The binder covers a largely helical face of an HPt domain-containing protein from Marinobacter. Exposed nonpolar side chains line this face, with a glutamate-rich turn on one side and a stretch of polar and charged residues on another. The binder is a 67-residue miniprotein. All structures and binding outcomes here are computed predictions, and none has been measured.

Target: MNDKPHLDEEALAELKDVMEEEFDVLIQTYLADSRSRIESLEQALSENNPDIFAKTAHSFKGSSINIGAPRLGQVCFEAEKLGKAGALEQAPAVLEQIYTEFREVQQRLENFG

Starting binder: SELRRFLRRIFNILRGPDGTTELLVRFLWRFFQRQQPEGTYEDFLDILAEIFDDEDDRAFLAFARSQ

The binder's first helix lays Phe6, Ile10, Ile13 and Leu14 over the target's Leu15, Val18, Met19, Leu26 and Ile67, while the binder's Arg9 hydrogen-bonds to the target backbone. The second helix sets Phe27 against the target's Met19, Glu22 and Val25, and offers Arg30 and Arg34 to the acidic turn, Glu20 to Glu22. Each mutant is made from the best design so far, the template, and compared with it.

When I13P/D18E/F27W is introduced, the predicted complex is far weaker. No reliable pose emerges. The binder's Ile13 had nestled among the target's Leu15, Leu26, Tyr30, Asn66 and Ile67, and proline probably disrupts that helix. The bulkier Trp27 or the longer Glu18, replacing an aspartate near the target's Asp33, could also contribute.

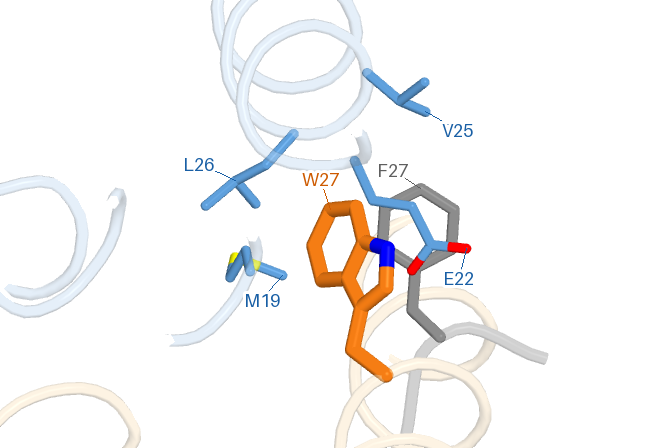
F27W beside the target's Met19, Glu22, Val25 and Leu26, with the old side chain gray, the new one orange and target residues blue. Only one of the repeated predictions is pictured each time, with dashes for its possible hydrogen bonds; the description keeps to bonds found in a majority of the models.

In a word, the prediction for R15K is neutral, and the template stands. This loop residue hydrogen-bonds to the target's Arg37 through its own backbone, which lysine does equally well. The binder's Arg9 loses a salt bridge to the target's Glu14 without evident cost.

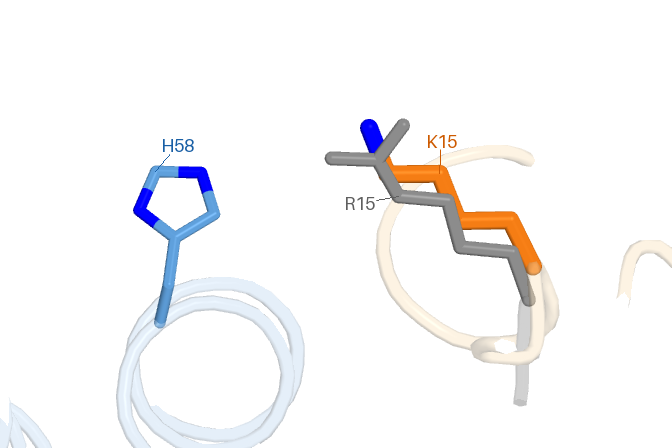
R15K with the target's His58.

Modelled with the target, R5Y/R9A/F27R is seemingly a weaker binder. Tyr5 gives up a salt bridge to the target's Glu14. Ala9 still touches the target's Asn66 but cannot make arginine's hydrogen bonds, and Arg27 abandons the packing of the phenylalanine it replaces. Any of these losses could matter.

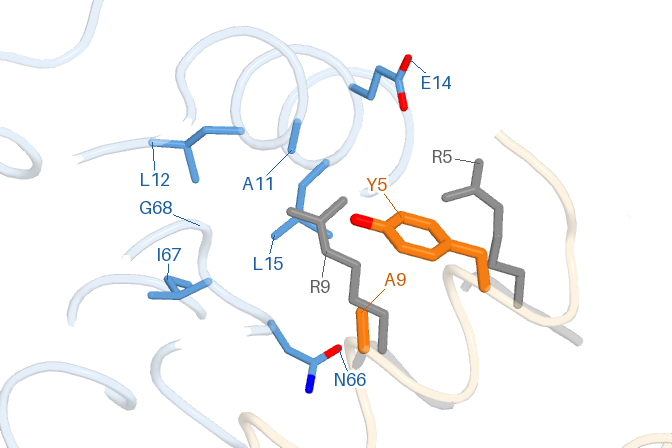
R9A and R5Y near the target's Ala11, Glu14, Leu15 and Asn66.

After R26Y/R34K, the binder is predicted to hold the target more tightly, and this mutant becomes the template. The binder's Arg26 had no lasting contact, whereas Tyr26 hydrogen-bonds to the target's Glu22. Lys34 lies against the target's Glu20 and shifts the salt bridges from Glu20 and Glu21 to Glu21 and Glu22. Both swaps engage the acidic turn, so the credit cannot be divided.

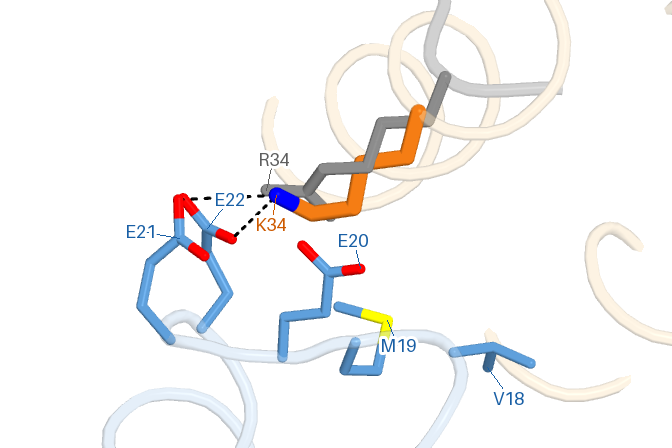
R34K at the target's Glu20, Glu21 and Glu22.

The D18N mutant brings no predicted gain or loss and is set aside. In this template the binder's Asp18 has no settled partner, while neutral asparagine hydrogen-bonds to the target's Ala32, Asp33 and Ser36. The binder's Ile13 meanwhile leaves the target's Tyr30. Exposed hydrogen bonds may earn little because they replace bonds to water.

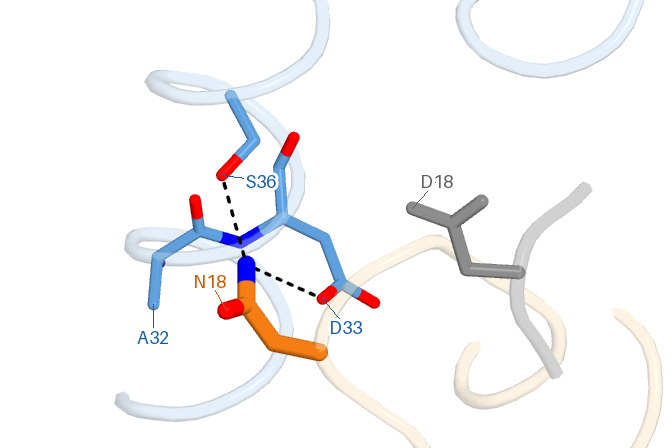
D18N by the target's Ala32, Asp33 and Ser36, with the old binder laid onto the new pose.

With I51V, the computed complex is tighter, and the swap is kept. Neither side chain at this third-helix position holds a contact with the target. The binder's Arg9 gains a hydrogen bond to the backbone of the target's Ile67, suggesting an indirect adjustment, but the contacts do not show how it arises.

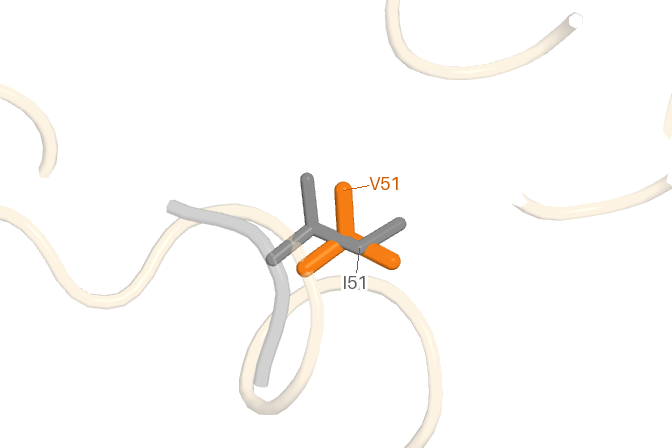
I51V, with no target residue close enough to draw.

The predicted verdict on L23I/K34E is much worse. The binder's Lys34 had paired with the target's Glu21 and Glu22, and Glu34 instead puts a negative charge beside the target's Glu20. Repulsion is the likeliest explanation, although Ile23 also loses leucine's faint contact with the target's Thr29.

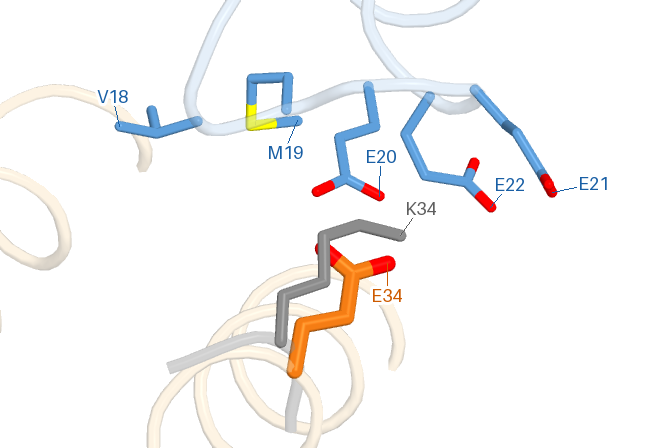
K34E facing the target's Glu20, Glu21 and Glu22.

In the model, F27L/D53T appears to be a stronger binder, and it takes over as the template. Leu27 keeps the target's Met19 and Glu22 but releases Val25 and Leu26, while the loop residue Thr53 stays clear of the target. The binder's Leu23 settles onto the target's Thr29, and the binder's Tyr26 lets go of Glu22. The smaller leucine may seat the helix better, though its effect is not isolated.

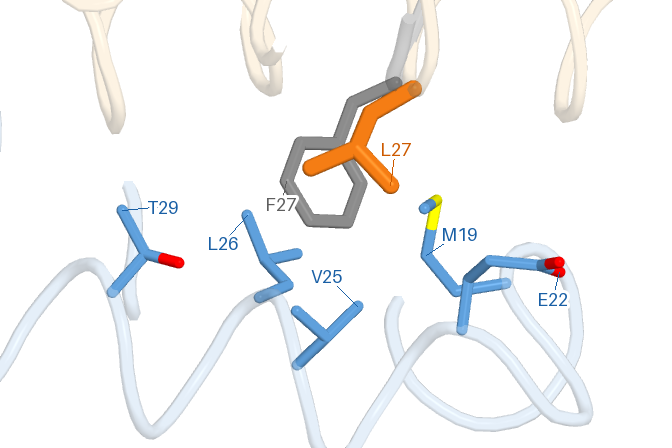
F27L among the target's Met19, Glu22, Val25, Leu26 and Thr29.

After D18N/I47F/A59P, the predicted grip is looser than the template's. Asn18 again bonds to the target's Ala32, Asp33 and Ser36, where aspartate only grazed Ser36. The binder's positions 47 and 59 lie in helices away from the interface, so a bulky ring or a proline there may disturb its fold.

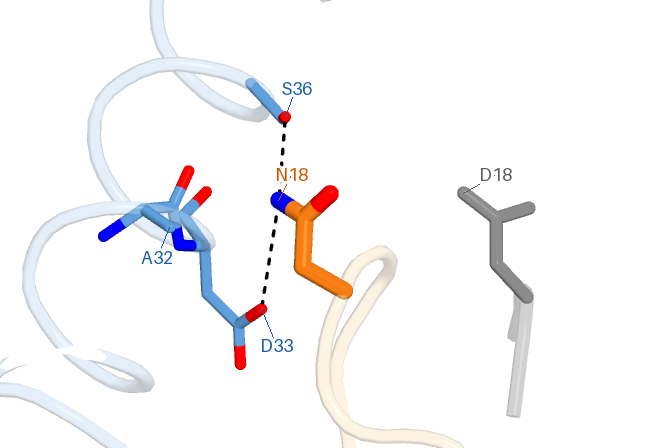
D18N near the target's Ala32, Asp33 and Ser36, with the old binder superposed on the new pose.

The E2R/R15K/T20N mutant is predicted to bind better and becomes the template. Arg2 just brushes the target's Val18, Lys15 preserves the backbone bond to the target's Arg37, and Asn20 finds no regular partner. These contacts explain little. R15K alone was neutral earlier, and a more positive binder may simply suit this acidic face.

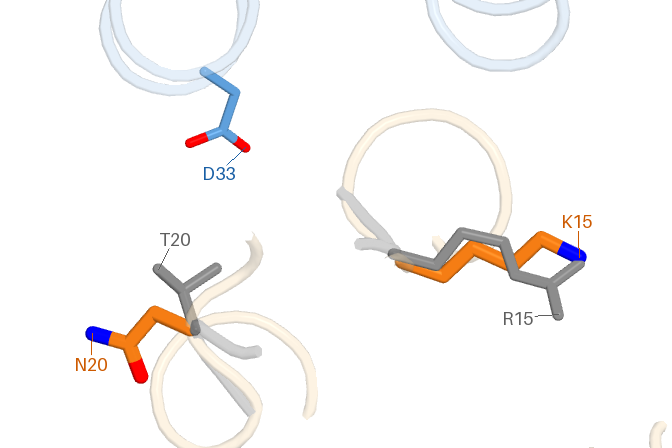
R15K and T20N with the target's Asp33.

When R4K is introduced, the modelled complex is no different, so the template stays. This first-helix swap conserves the charge, and neither side chain engages the target.

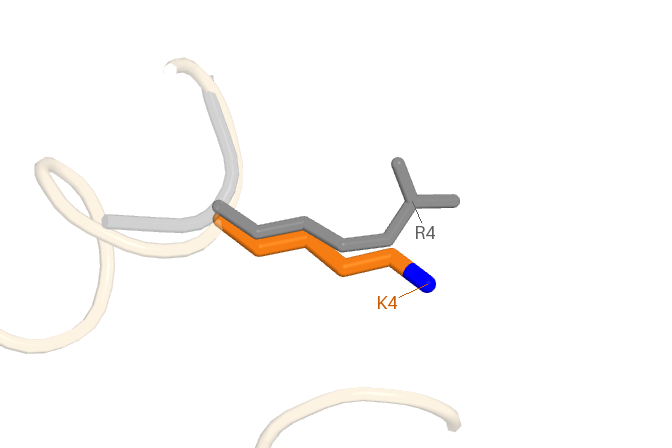
R4K, with no target residue near enough to show.

For R9V/N12E/L27S, the prediction is far worse. The binder's Arg9 had hydrogen-bonded to the backbone of the target's Ala11, Asn66 and Ile67, whereas valine only skims Leu15 and Asn66. The binder's Glu12 still rests on Asn66 but adds negative charge. Small, polar Ser27 loses the target's Met19 and Glu22, so both helices give up contacts together.

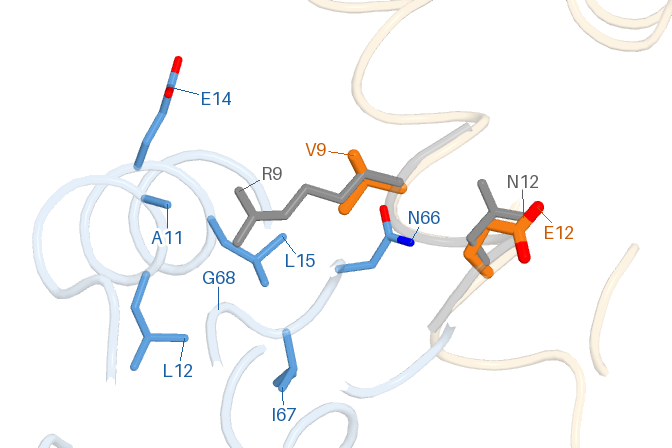
R9V and N12E near the target's Ala11, Leu15, Asn66 and Ile67.

Modelled in the complex, D18N/I47F looks like a weaker binder. Asn18 now only grazes the target's Ser36, where aspartate lightly met Asp33, Ser36 and Arg37. Phe47 remains off the interface. Since D18N alone was neutral on an earlier template, suspicion falls on I47F, perhaps through crowding within the binder.

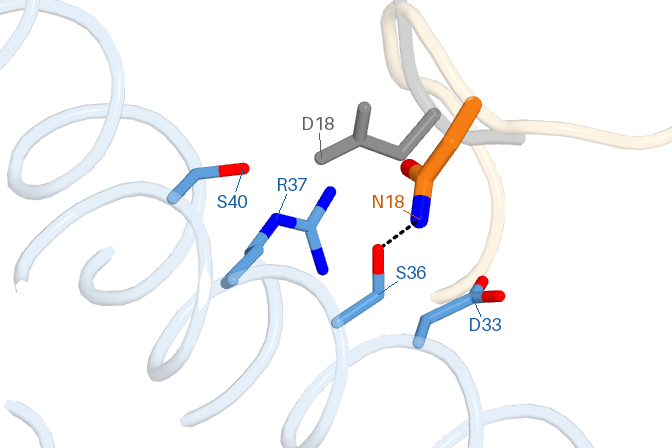
D18N beside the target's Asp33, Ser36 and Arg37.

After R9Q/L27F/K34R, the binder is expected to hold on far more loosely. Gln9 keeps its hold on the target's Asn66 but loses Ala11, Leu15 and Ile67. Phe27 regains the target's Val25, and Arg34 forms salt bridges across the acidic turn. Those additions do not rescue the mutant, which suggests that glutamine lacks the reach or charge needed at position 9.

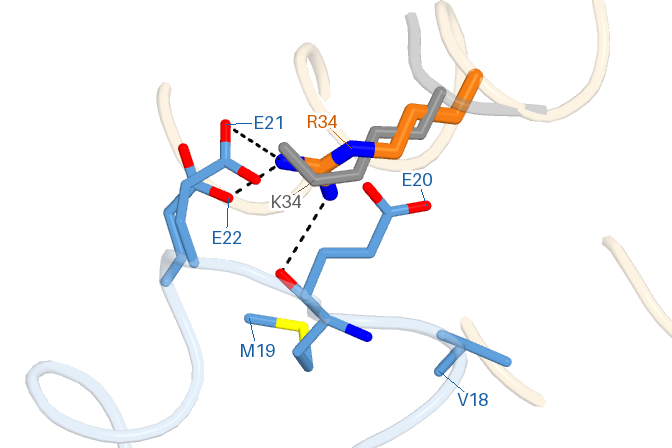
K34R with the target's Met19, Glu20, Glu21 and Glu22.

The F6M mutant shows neither gain nor loss in prediction and is not kept. Methionine stays on the target's Glu14 and Leu15 but leaves Val18, while the binder's Ile13 picks up Leu15. A flexible nonpolar chain apparently serves as well as the ring.

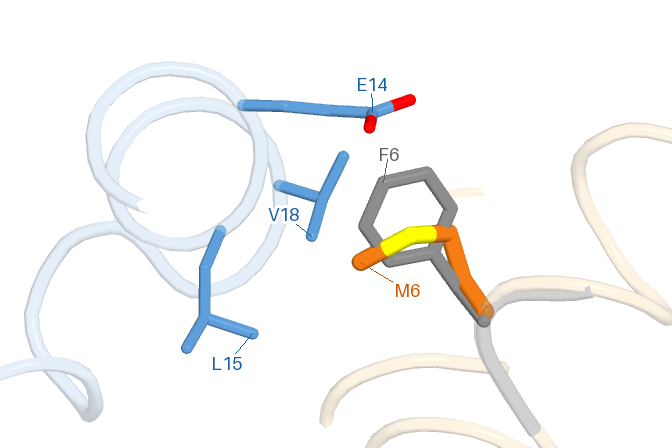
F6M against the target's Glu14, Leu15 and Val18.

With F6L/Q36R, the predicted complex is about as tight as before, and the template is unchanged. Leu6 retains the target's Glu14 and Val18 but loses Leu15, while the binder's Phe31 and Lys34 reach the target's Met19. Arg36, in a binder loop, has no partner, so added positive charge does not automatically help.

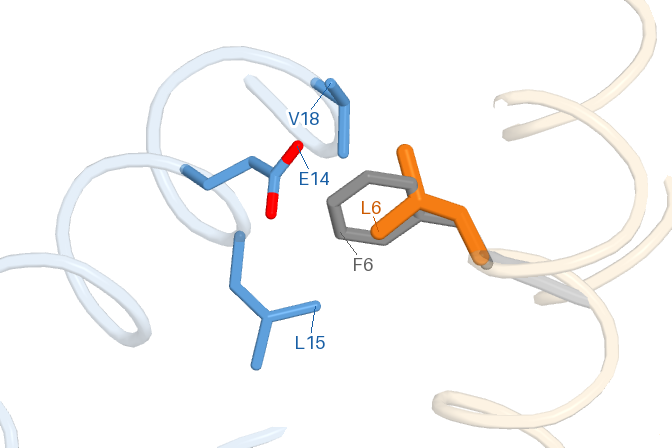
F6L against the target's Glu14, Leu15 and Val18.

The computed effect of G19A/L24I/K34R is best called neutral, and the swaps are dropped. The binder's Ala19 and Ile24 make no lasting contact. Arg34 pairs with the target's Glu20 and Glu22, rather than Glu21 and Glu22, and bonds to the backbone of the target's Met19. Either positive residue seems acceptable here, making K34R an unlikely cause of the loss with R9Q/L27F/K34R.

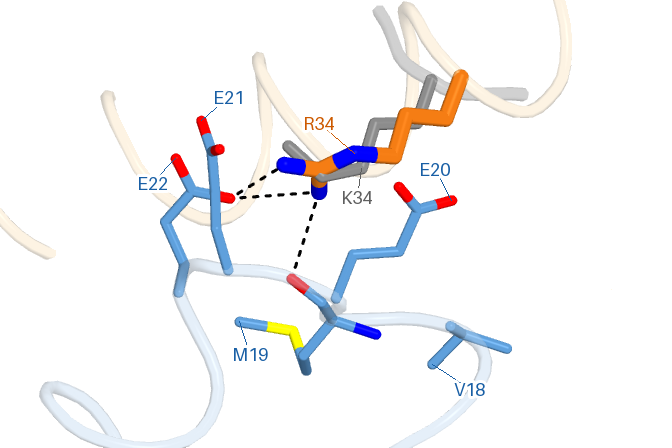
K34R beside the target's Met19, Glu20, Glu21 and Glu22.

Modelled with the target, F6L/D54E seems no different as a binder and is not carried forward. Leu6 again covers the target's Glu14 and Val18 without Leu15, and Glu54 is a conservative loop swap outside the interface. The binder's Arg9 recovers its salt bridge to the target's Glu14 with no evident benefit.

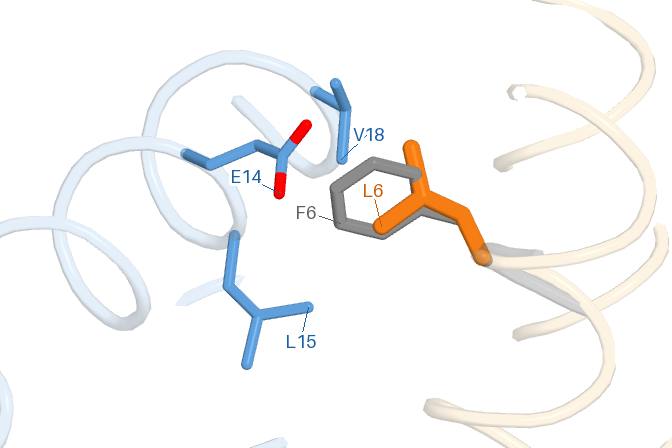
F6L near the target's Glu14, Leu15 and Val18.

After L14Y, the binder is predicted to hold the target more loosely than the template does. Tyrosine keeps leucine's contacts with the target's Leu26 and Thr29 and adds a hydrogen bond to the Leu26 backbone. However, the binder's Ile10 leaves the target's Met19, and its Ile13 leaves Leu26. The larger ring probably pries its neighbours from their nonpolar partners.

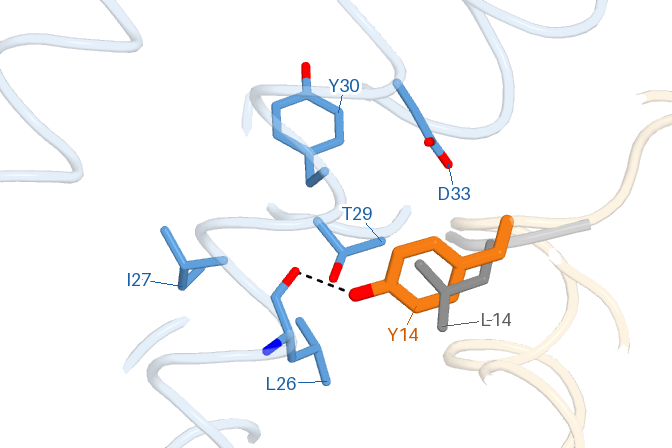
L14Y among the target's Leu26, Thr29, Tyr30 and Asp33.

The best design overall carries E2R/R15K/T20N/R26Y/F27L/R34K/I51V/D53T. It has a confidently modelled interface and is predicted to bind far better than the starting binder.

Final binder: SRLRRFLRRIFNILKGPDGNTELLVYLLWRFFQKQQPEGTYEDFLDILAEVFTDEDDRAFLAFARSQ

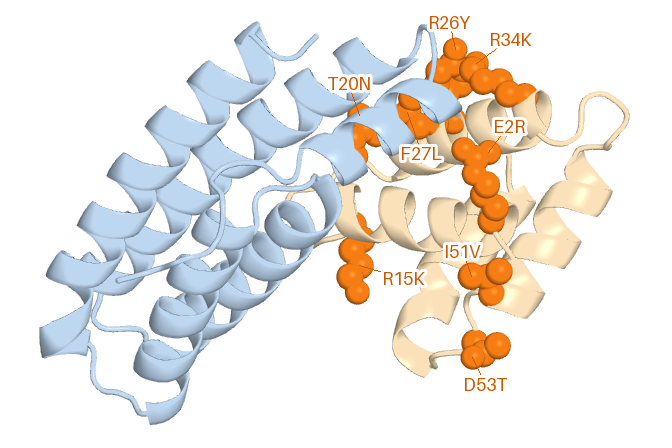
The final complex, with the target pale blue, the binder pale orange and side chains that differ from the start as orange spheres.

For this target, the predictions favor a close-fitting nonpolar centre with positive charge alongside. The binder's Ile10, Ile13 and Leu14 cover the target's Met19, Leu26, Tyr30 and Ile67, with leucine preferred to tyrosine at position 14. Binder position 27 suits a nonpolar side chain, leucine in the best design, while position 6 accepts phenylalanine, methionine or leucine. Position 9 appears to need arginine to reach the target backbone at Ala11, Asn66 and Ile67: every mutant lacking it fares worse, although each carries other swaps too. The target's Glu20 to Glu22 turn is best met by the binder's Arg30 and by lysine or arginine at position 34.

The predictions argue against an acid facing that turn, polar or charged residues at binder position 27, proline within the helices and, more tentatively, phenylalanine at position 47. They give little reward for extra hydrogen bonds at the rim, or for bonds won at the expense of the central packing.